# Interface review of a minibinder against a DUF779 domain-containing protein

The target is a DUF779 domain-containing protein from Actinomycetes.

Target sequence: MEPTVEGEDFSRVAFTRAALTQIQRLIDRNGPLMFHQSGGCCDGSSPMCFPAGDFLTGDADVRMGHVEVPLPDGSTSPLDFWMSREQFAYWRHTHLTIDLVDGRGGGFSLESPDGKRFLTRSRMLED

Starting minibinder: QHLGLPYRQTKKYLIFIDKDDNVWLFKKDKNGKPAGNPRIFRMLSRRDAKRAADKIYEYLLSQ

Predicted complex (target, then binder):
């Protein structure tokens, strides 16, 4: 994804092919999407996928990346990945790869009805 | 989940690394035990889990 944190020129977020395929399916059903990761309840590290605008972002959030997702018709759909500032304070030294796995469901994340779950896999940026 | 001994701790926090290279961050209760919901960070290796835990530890000490 393209960098969106002020003063940074490096990528912080990527998607696996499996995650991107699911994102394209969800765009077909729901229109433009967004992700938000707060480190909140449950497993504390799962990104949540919403229709764009359904999660209200503000001063308590950091935009971690942007991508124009290619669609089968040759157009693109904008996608932003957000993180809460509290989570970013703990996680600012990492790169996040968003993967898709079989899940038990849970939350209001758009992939859940498909029996899937987005999750992050992290590495240190200092490579 | 049984996490064993903390990898790092401060006055207010406990940091664990589990067998799957997840880093767990808890606040402490009044008895020094894990309290509330943890933050959990899935790392790709033991080396990165230790490095990430050490960075979190340094951040907490700087507060």
């Amino acid at each position: 994804m393209e960098p969106t944190v002020e003063g940074e020129d490096f990528s912080r977020v990527a998607f696996t092919r499996a995650a991107l395929t699911q994102i394209q399916r969800l765009i077909d059903r729901n229109g433009p999407l967004m992700f938000h990761q707060s480190g909140g309840c449950c497993d504390g590290s799962s990104p949540m996928c919403f229709p764009a605008g359904d999660f209200l972002t503000g001063d308590a959030d950091v935009r971690m990346g942007h991508v124009e997702v290619p669609l089968p018709d040759g157009s693109t759909s904008p996608l932003d990945f957000w993180m809460s500032r509290e989570q970013f304070a703990y996680w600012r030294h990492t790169h996040l790869t968003i993967d898709l796995v079989d899940g038990r469901g849970g939350g209001f994340s758009l992939e859940s009805p498909d029996g899937k779950r987005f999750l992050t896999r992290s590495r240190m940026l200092e490579d | 989940q049984h996490l064993g001994l903390p990898y790092r701790q401060t006055k207010k926090y406990l940091i664990f690394i589990d067998k799957d290279d997840n880093v767990w961050l808890f606040k402490k209760d009044k008895n020094g035990k894990p309290a509330g919901n943890p933050r959990i960070f899935r790392m790709l290796s033991r080396r990165d889990a230790k490095r990430a835990a050490d960075k979190i530890y340094e951040y907490l000490l700087s507060q």

All structures and binding effects described here are computed predictions, not measurements.

## The binder's helix and fourth strand

Round 1 edits binder Lys55 to Ser, which is predicted to weaken binding. The lysine extends from the helix to lie against target His93. Serine may be too short to reach it, but the variant cannot be placed reliably on the target, so its contacts are unknown.

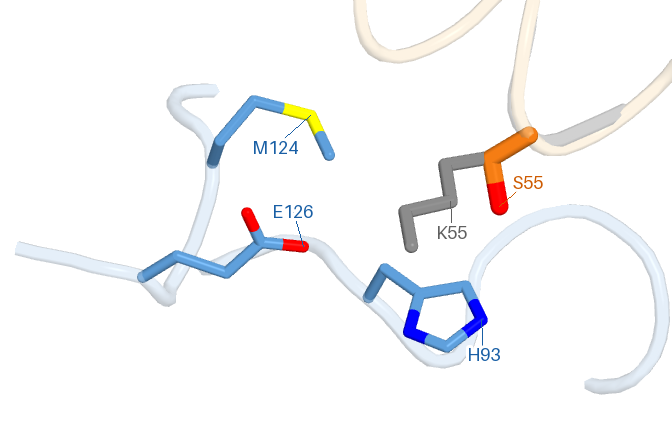
Lys55 to Ser overlaid on the earlier pose, with the old side chain gray, the new one orange, and target His93, Met124 and Glu126 blue. Each close-up shows one of several predicted models, with close polar atoms joined by dashes; the text counts only contacts that most of the models share.

Round 2 tries Tyr59 to Asn, and the computed effect is unfavorable. One helical turn further along, the tyrosine rests against target Ala89 and Tyr90. The variant's placement is uncertain, but a small polar amide is probably a poor substitute for a broad ring on this surface.

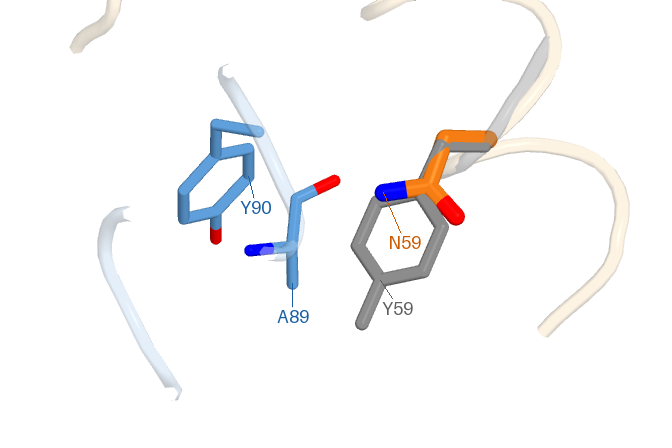
Tyr59 to Asn overlaid on the earlier pose, beside target Ala89 and Tyr90.

In round 3, the Met43 to Arg edit hurts predicted binding. This strand methionine contacts target Trp91, Ser122 and Arg123. No dependable pose emerges for arginine, which may suffer from bringing a positive charge near target Arg123. The starting design remains the running best.

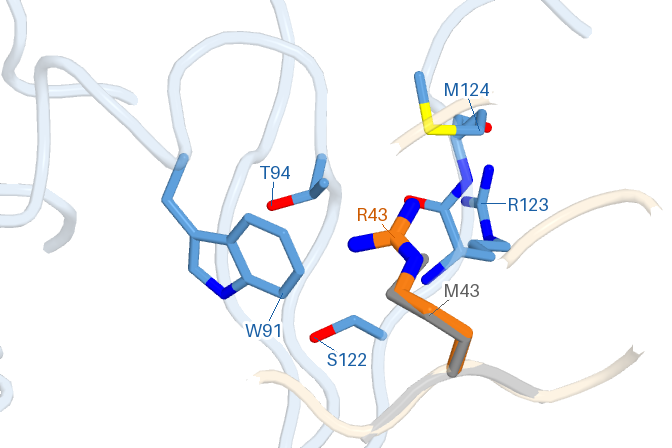
Met43 to Arg overlaid on the earlier pose, among target Trp91, Ser122, Arg123 and Met124.

## The fourth strand and its flanking loops

When round 4 introduces Arg39 to Asn and Leu44 to Glu, predicted binding improves greatly. On the strand, binder Arg39 forms a salt bridge with target Glu86, touches Tyr90, and hydrogen-bonds to Gln87 and the Ser38 backbone. Asparagine keeps only the Gln87 bond. In the following loop, binder Glu44 retains leucine's backbone hydrogen bond with target Ser122 and leans on Arg123 instead of Arg121, plausibly a good setting for a negative charge.

Binder Asn37 also gains a hydrogen bond to the target's Cys42 backbone, binder Met43 reaches target Met124, and binder Ile56 leaves target Tyr90. Neither edit can be credited alone, and both carry forward in the new running best.

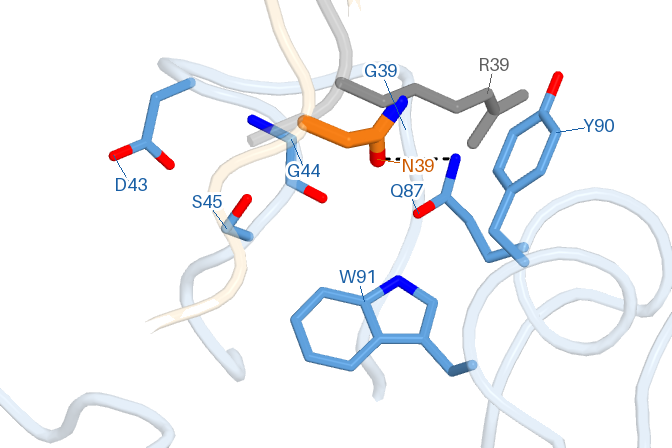
Arg39 to Asn, with target Ser45, Gln87, Tyr90 and Trp91.

For Ile40 to Gln, in round 5, the model expects binding to fall. This strand position keeps its backbone hydrogen bond to target Ser45 but stops packing against Asp43, and binder Phe41 loses target Tyr90. Isoleucine's branched side chain favors strand geometry and may help hold this segment in place.

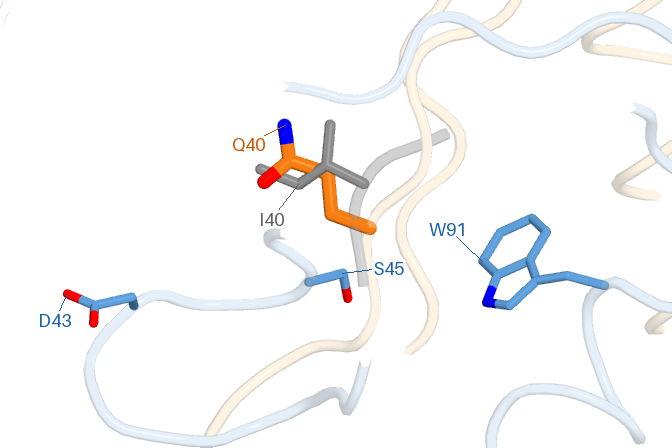
Ile40 to Gln, with target Asp43, Ser45 and Trp91.

Should the binder carry Asn39 to Glu, as in round 6, its affinity is predicted to fall. Glutamate still hydrogen-bonds to target Gln87, adds a bond to Trp91, and touches Gly39 and Tyr90. However, binder Phe41 again loses target Tyr90, so the longer, charged side chain may gain its contacts at a neighbor's expense.

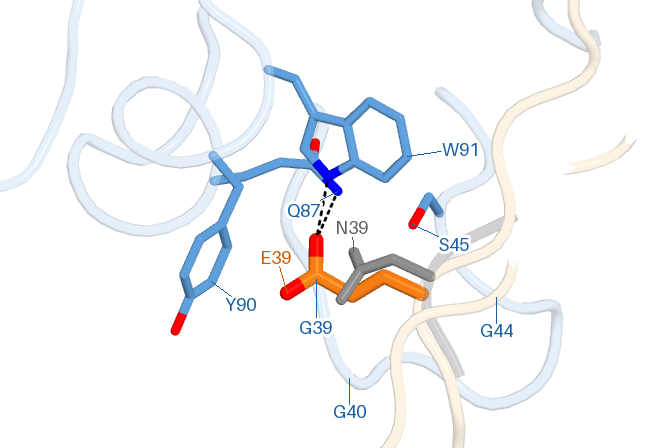
Asn39 to Glu, with target Gly39, Gln87, Tyr90 and Trp91.

In round 7, Asn37 to Ser leaves predicted binding about unchanged. The loop asparagine's hydrogen bond to the target's Cys42 backbone gives way to a glancing contact. That bond therefore seems to matter little, and its loss is unlikely to explain other outcomes. The edit is not kept.

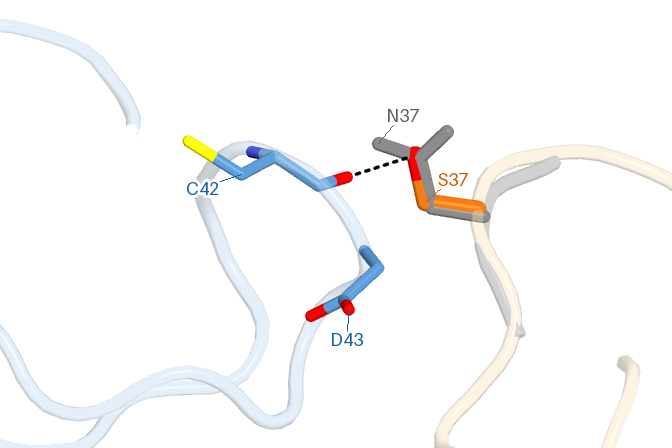
Asn37 to Ser, with target Cys42 and Asp43.

Round 8 pairs Asn39 to Thr with Lys55 to Ile, and the computed effect is strongly unfavorable. Threonine keeps the bond to target Gln87 and adds contact with Trp91, while isoleucine still meets target His93. Binder Asp48 loses its hydrogen bond to the target's Met124 backbone, and binder Asn37 its bond to target Cys42. These contacts do not clearly explain so large a drop or single out either edit.

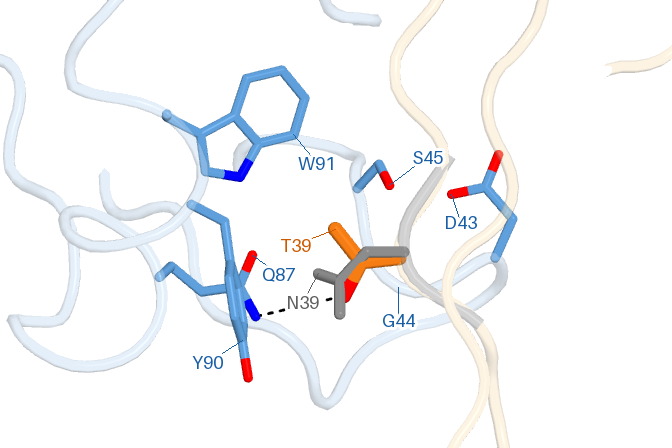
Asn39 to Thr, with target Ser45, Gln87, Tyr90 and Trp91.

In round 9, the combination of Pro38 to Asn and Lys55 to Thr is roughly neutral for predicted binding and is not kept. Either residue at binder position 38 only grazes the target loop around Gly44, and threonine maintains the contact with target His93. Unless the edits offset each other, lysine's length and charge are not essential at binder position 55.

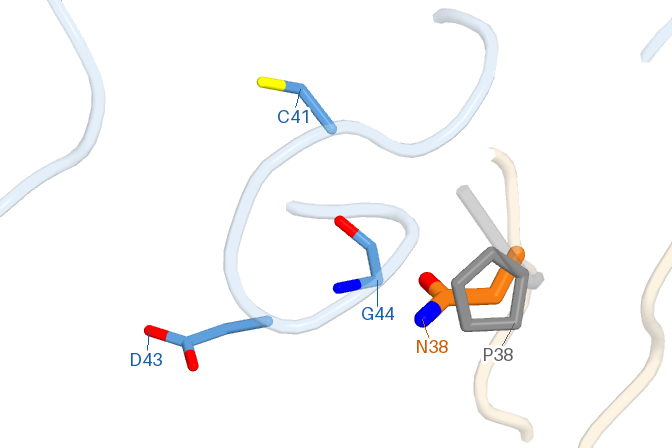
Pro38 to Asn, with target Cys41, Asp43 and Gly44.

## The target's aromatic patch and the binder's loops

When round 10 introduces Tyr59 to Arg, modelled binding is greatly weakened. Arginine keeps contact with target Ala89 but not Tyr90. Binder Phe41 also loses target Tyr90, and binder Asn39 loses its bond to target Gln87. Together with round 2, this suggests that an aromatic ring here helps seat the binder on the patch.

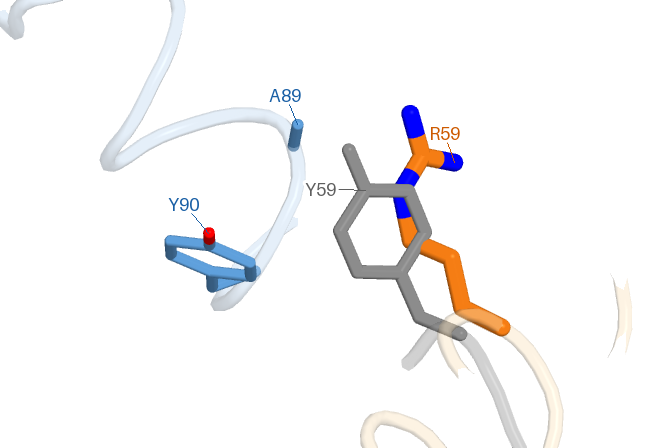
Tyr59 to Arg, with target Ala89 and Tyr90.

For Lys19 to Glu, in round 11, the model expects binding to hold. Neither residue makes lasting contact with the target from this loop, which probably explains why reversing the charge matters so little. The running best keeps lysine.

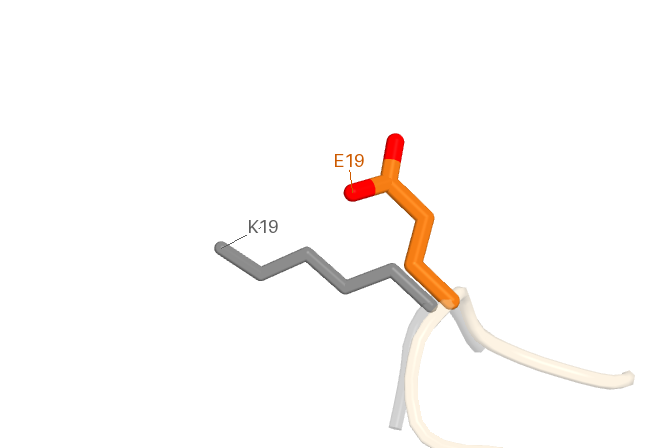
Lys19 to Glu, with no target residue near enough to show.

Should the binder carry round 12's Phe41 to Val and Lys55 to Tyr, its predicted affinity will fall sharply. Phenylalanine spans target Tyr90 and Trp91, whereas valine reaches only Trp91. The new tyrosine adds contact with target Arg92 and a hydrogen bond to His93, while binder Arg42 comes near the like-charged target Arg121. Losing the phenylalanine ring is a plausible cause, though neither edit is tested alone.

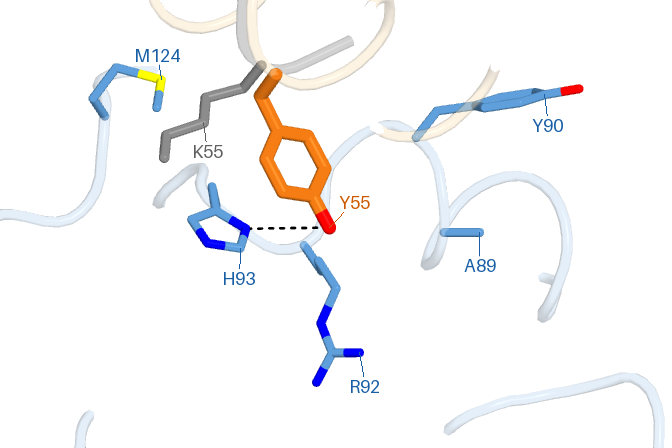
Lys55 to Tyr, with target Tyr90, Arg92, His93 and Met124.

In round 13, Glu44 to Arg with Lys55 to Ile greatly weakens predicted binding. The original residues lie against target Arg123 and His93, respectively, and the variant has no trustworthy placement. Repulsion between arginines is possible, but isoleucine at binder position 55 also features in round 8's drop, so either edit could be responsible.

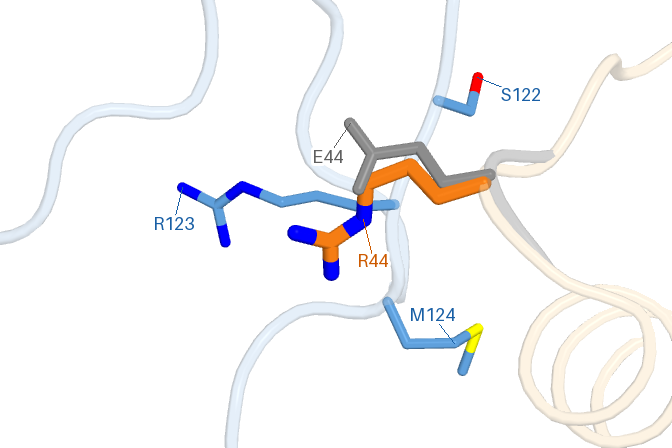
Glu44 to Arg overlaid on the earlier pose, beside target Ser122, Arg123 and Met124.

## The helix and sheet around target Thr94, Met124 and Tyr90

Round 14 tries Ala52 to Leu, and the computed effect is strongly favorable. In the running best, this helix alanine only brushes target Met124. Leucine settles against both Met124 and target Thr94, and binder Ile56 regains target Tyr90. The larger nonpolar side chain probably fills space that alanine leaves open. The edit carries forward in the new running best.

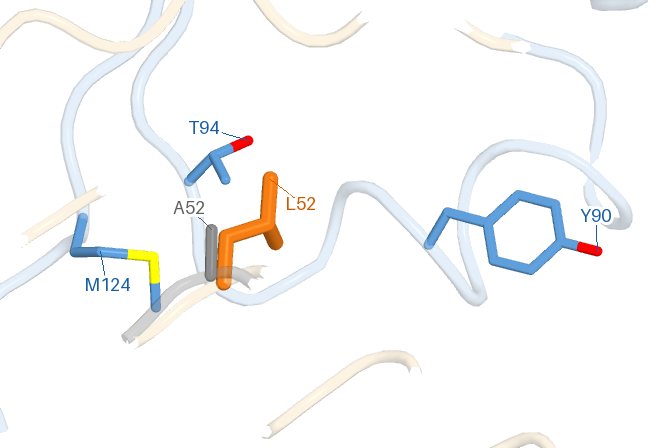
Ala52 to Leu, with target Tyr90, Thr94 and Met124.

In round 15, the Trp24 to Tyr edit is about neutral for predicted binding and is not kept. Neither ring engages the target consistently from the third strand. Binder Asn37 recovers its bond to target Cys42 without evident benefit.

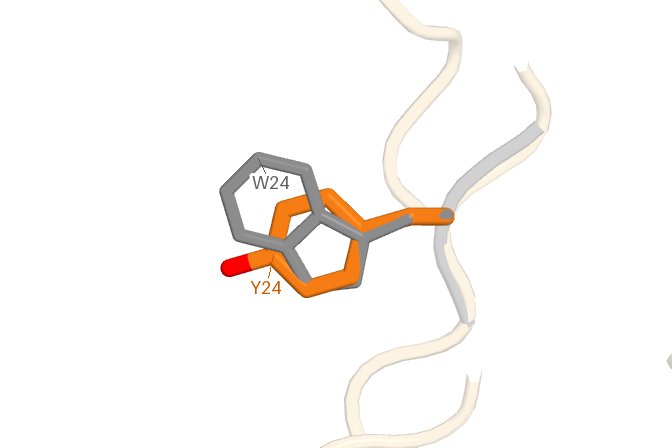
Trp24 to Tyr, with no target residue near enough to show.

When round 16 introduces Leu25 to Ile and Pro38 to Ala, modelled binding is much weaker. Isoleucine touches target Tyr90 from the third strand as leucine does, and alanine, like proline, only skims the target loop around Gly44. The contacts do not explain the loss.

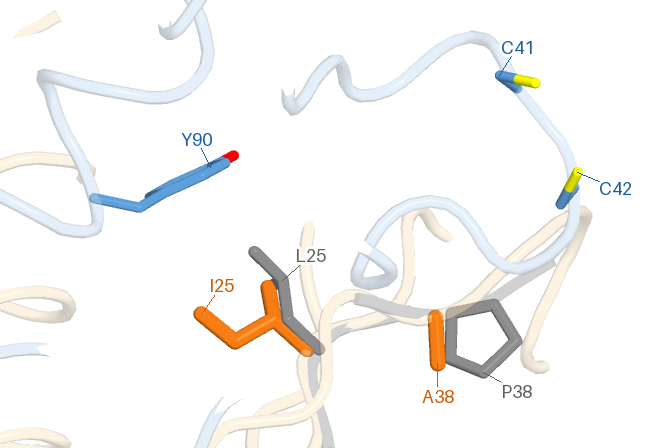
Pro38 to Ala and Leu25 to Ile, with target Cys41, Cys42 and Tyr90.

For Met43 to Gln with Lys55 to His, in round 17, the model expects binding to fall steeply. Methionine lies along target Ser122, Arg123 and Met124, and lysine against target His93, but the variant cannot be positioned with confidence. As in round 3, a polar replacement for methionine may be costly, although histidine could contribute.

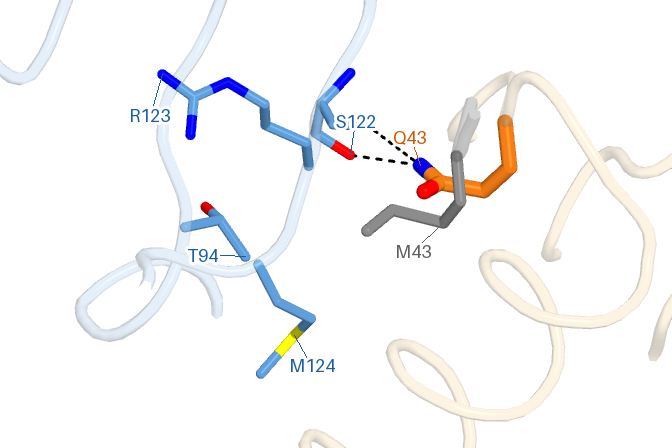
Met43 to Gln, with target Thr94, Ser122, Arg123 and Met124.

Should the binder carry round 18's Phe41 to Trp and Leu60 to Ile, its affinity is expected to hold roughly steady. Tryptophan keeps target Tyr90 and Trp91 and extends to Thr94 and Ser122, while isoleucine on the helix meets target Tyr90 more fully. New hydrogen bonds appear elsewhere, but binder Glu44 and Asp48 lose theirs to the backbone of target Ser122 and Met124. Gains and losses may cancel, and neither edit is kept.

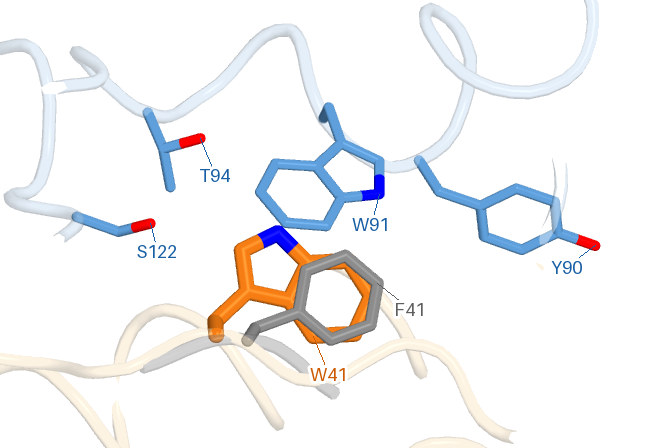
Phe41 to Trp, with target Tyr90, Trp91, Thr94 and Ser122.

## The whole interface

The overall best is the round 14 design, carrying Arg39 to Asn, Leu44 to Glu and Ala52 to Leu. It is predicted to bind far better than the start, and its interface is modelled with confidence.

Final sequence: QHLGLPYRQTKKYLIFIDKDDNVWLFKKDKNGKPAGNPNIFRMESRRDAKRLADKIYEYLLSQ

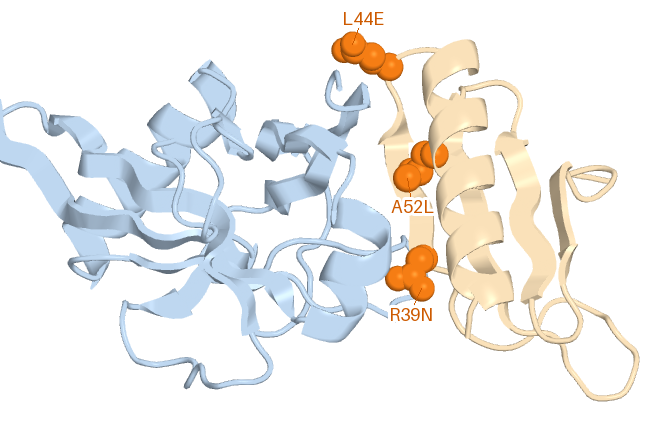
The final complex, with the target pale blue, the binder pale orange, and side chains that differ from the start as orange spheres.

The predictions favor a binder that covers target Tyr90 and its neighbors with aromatic rings at binder positions 41 and 59, supported by binder Leu25 and Ile56. They also favor substantial nonpolar side chains against target Met124, namely binder Leu52 and Met43. Alongside these, binder positions 42 and 44 pair with the backbone of target Ser122, and binder Asp48 bonds to that of target Met124. Asparagine at binder position 39, facing target Gln87, and glutamate at 44, beside target Arg123, are favored as a pair.

On the binder, the predictions favor keeping Ile40 and a side chain at 55 that reaches target His93, with lysine the best supported. They argue against Ser at 55, Glu at 39, Asn or Arg at 59, and Arg at 43. Evidence from paired edits adds caution about Thr at 39, Val at 41, Gln at 43, Arg at 44, Ile, Tyr or His at 55, and Ile at 25 with Ala at 38.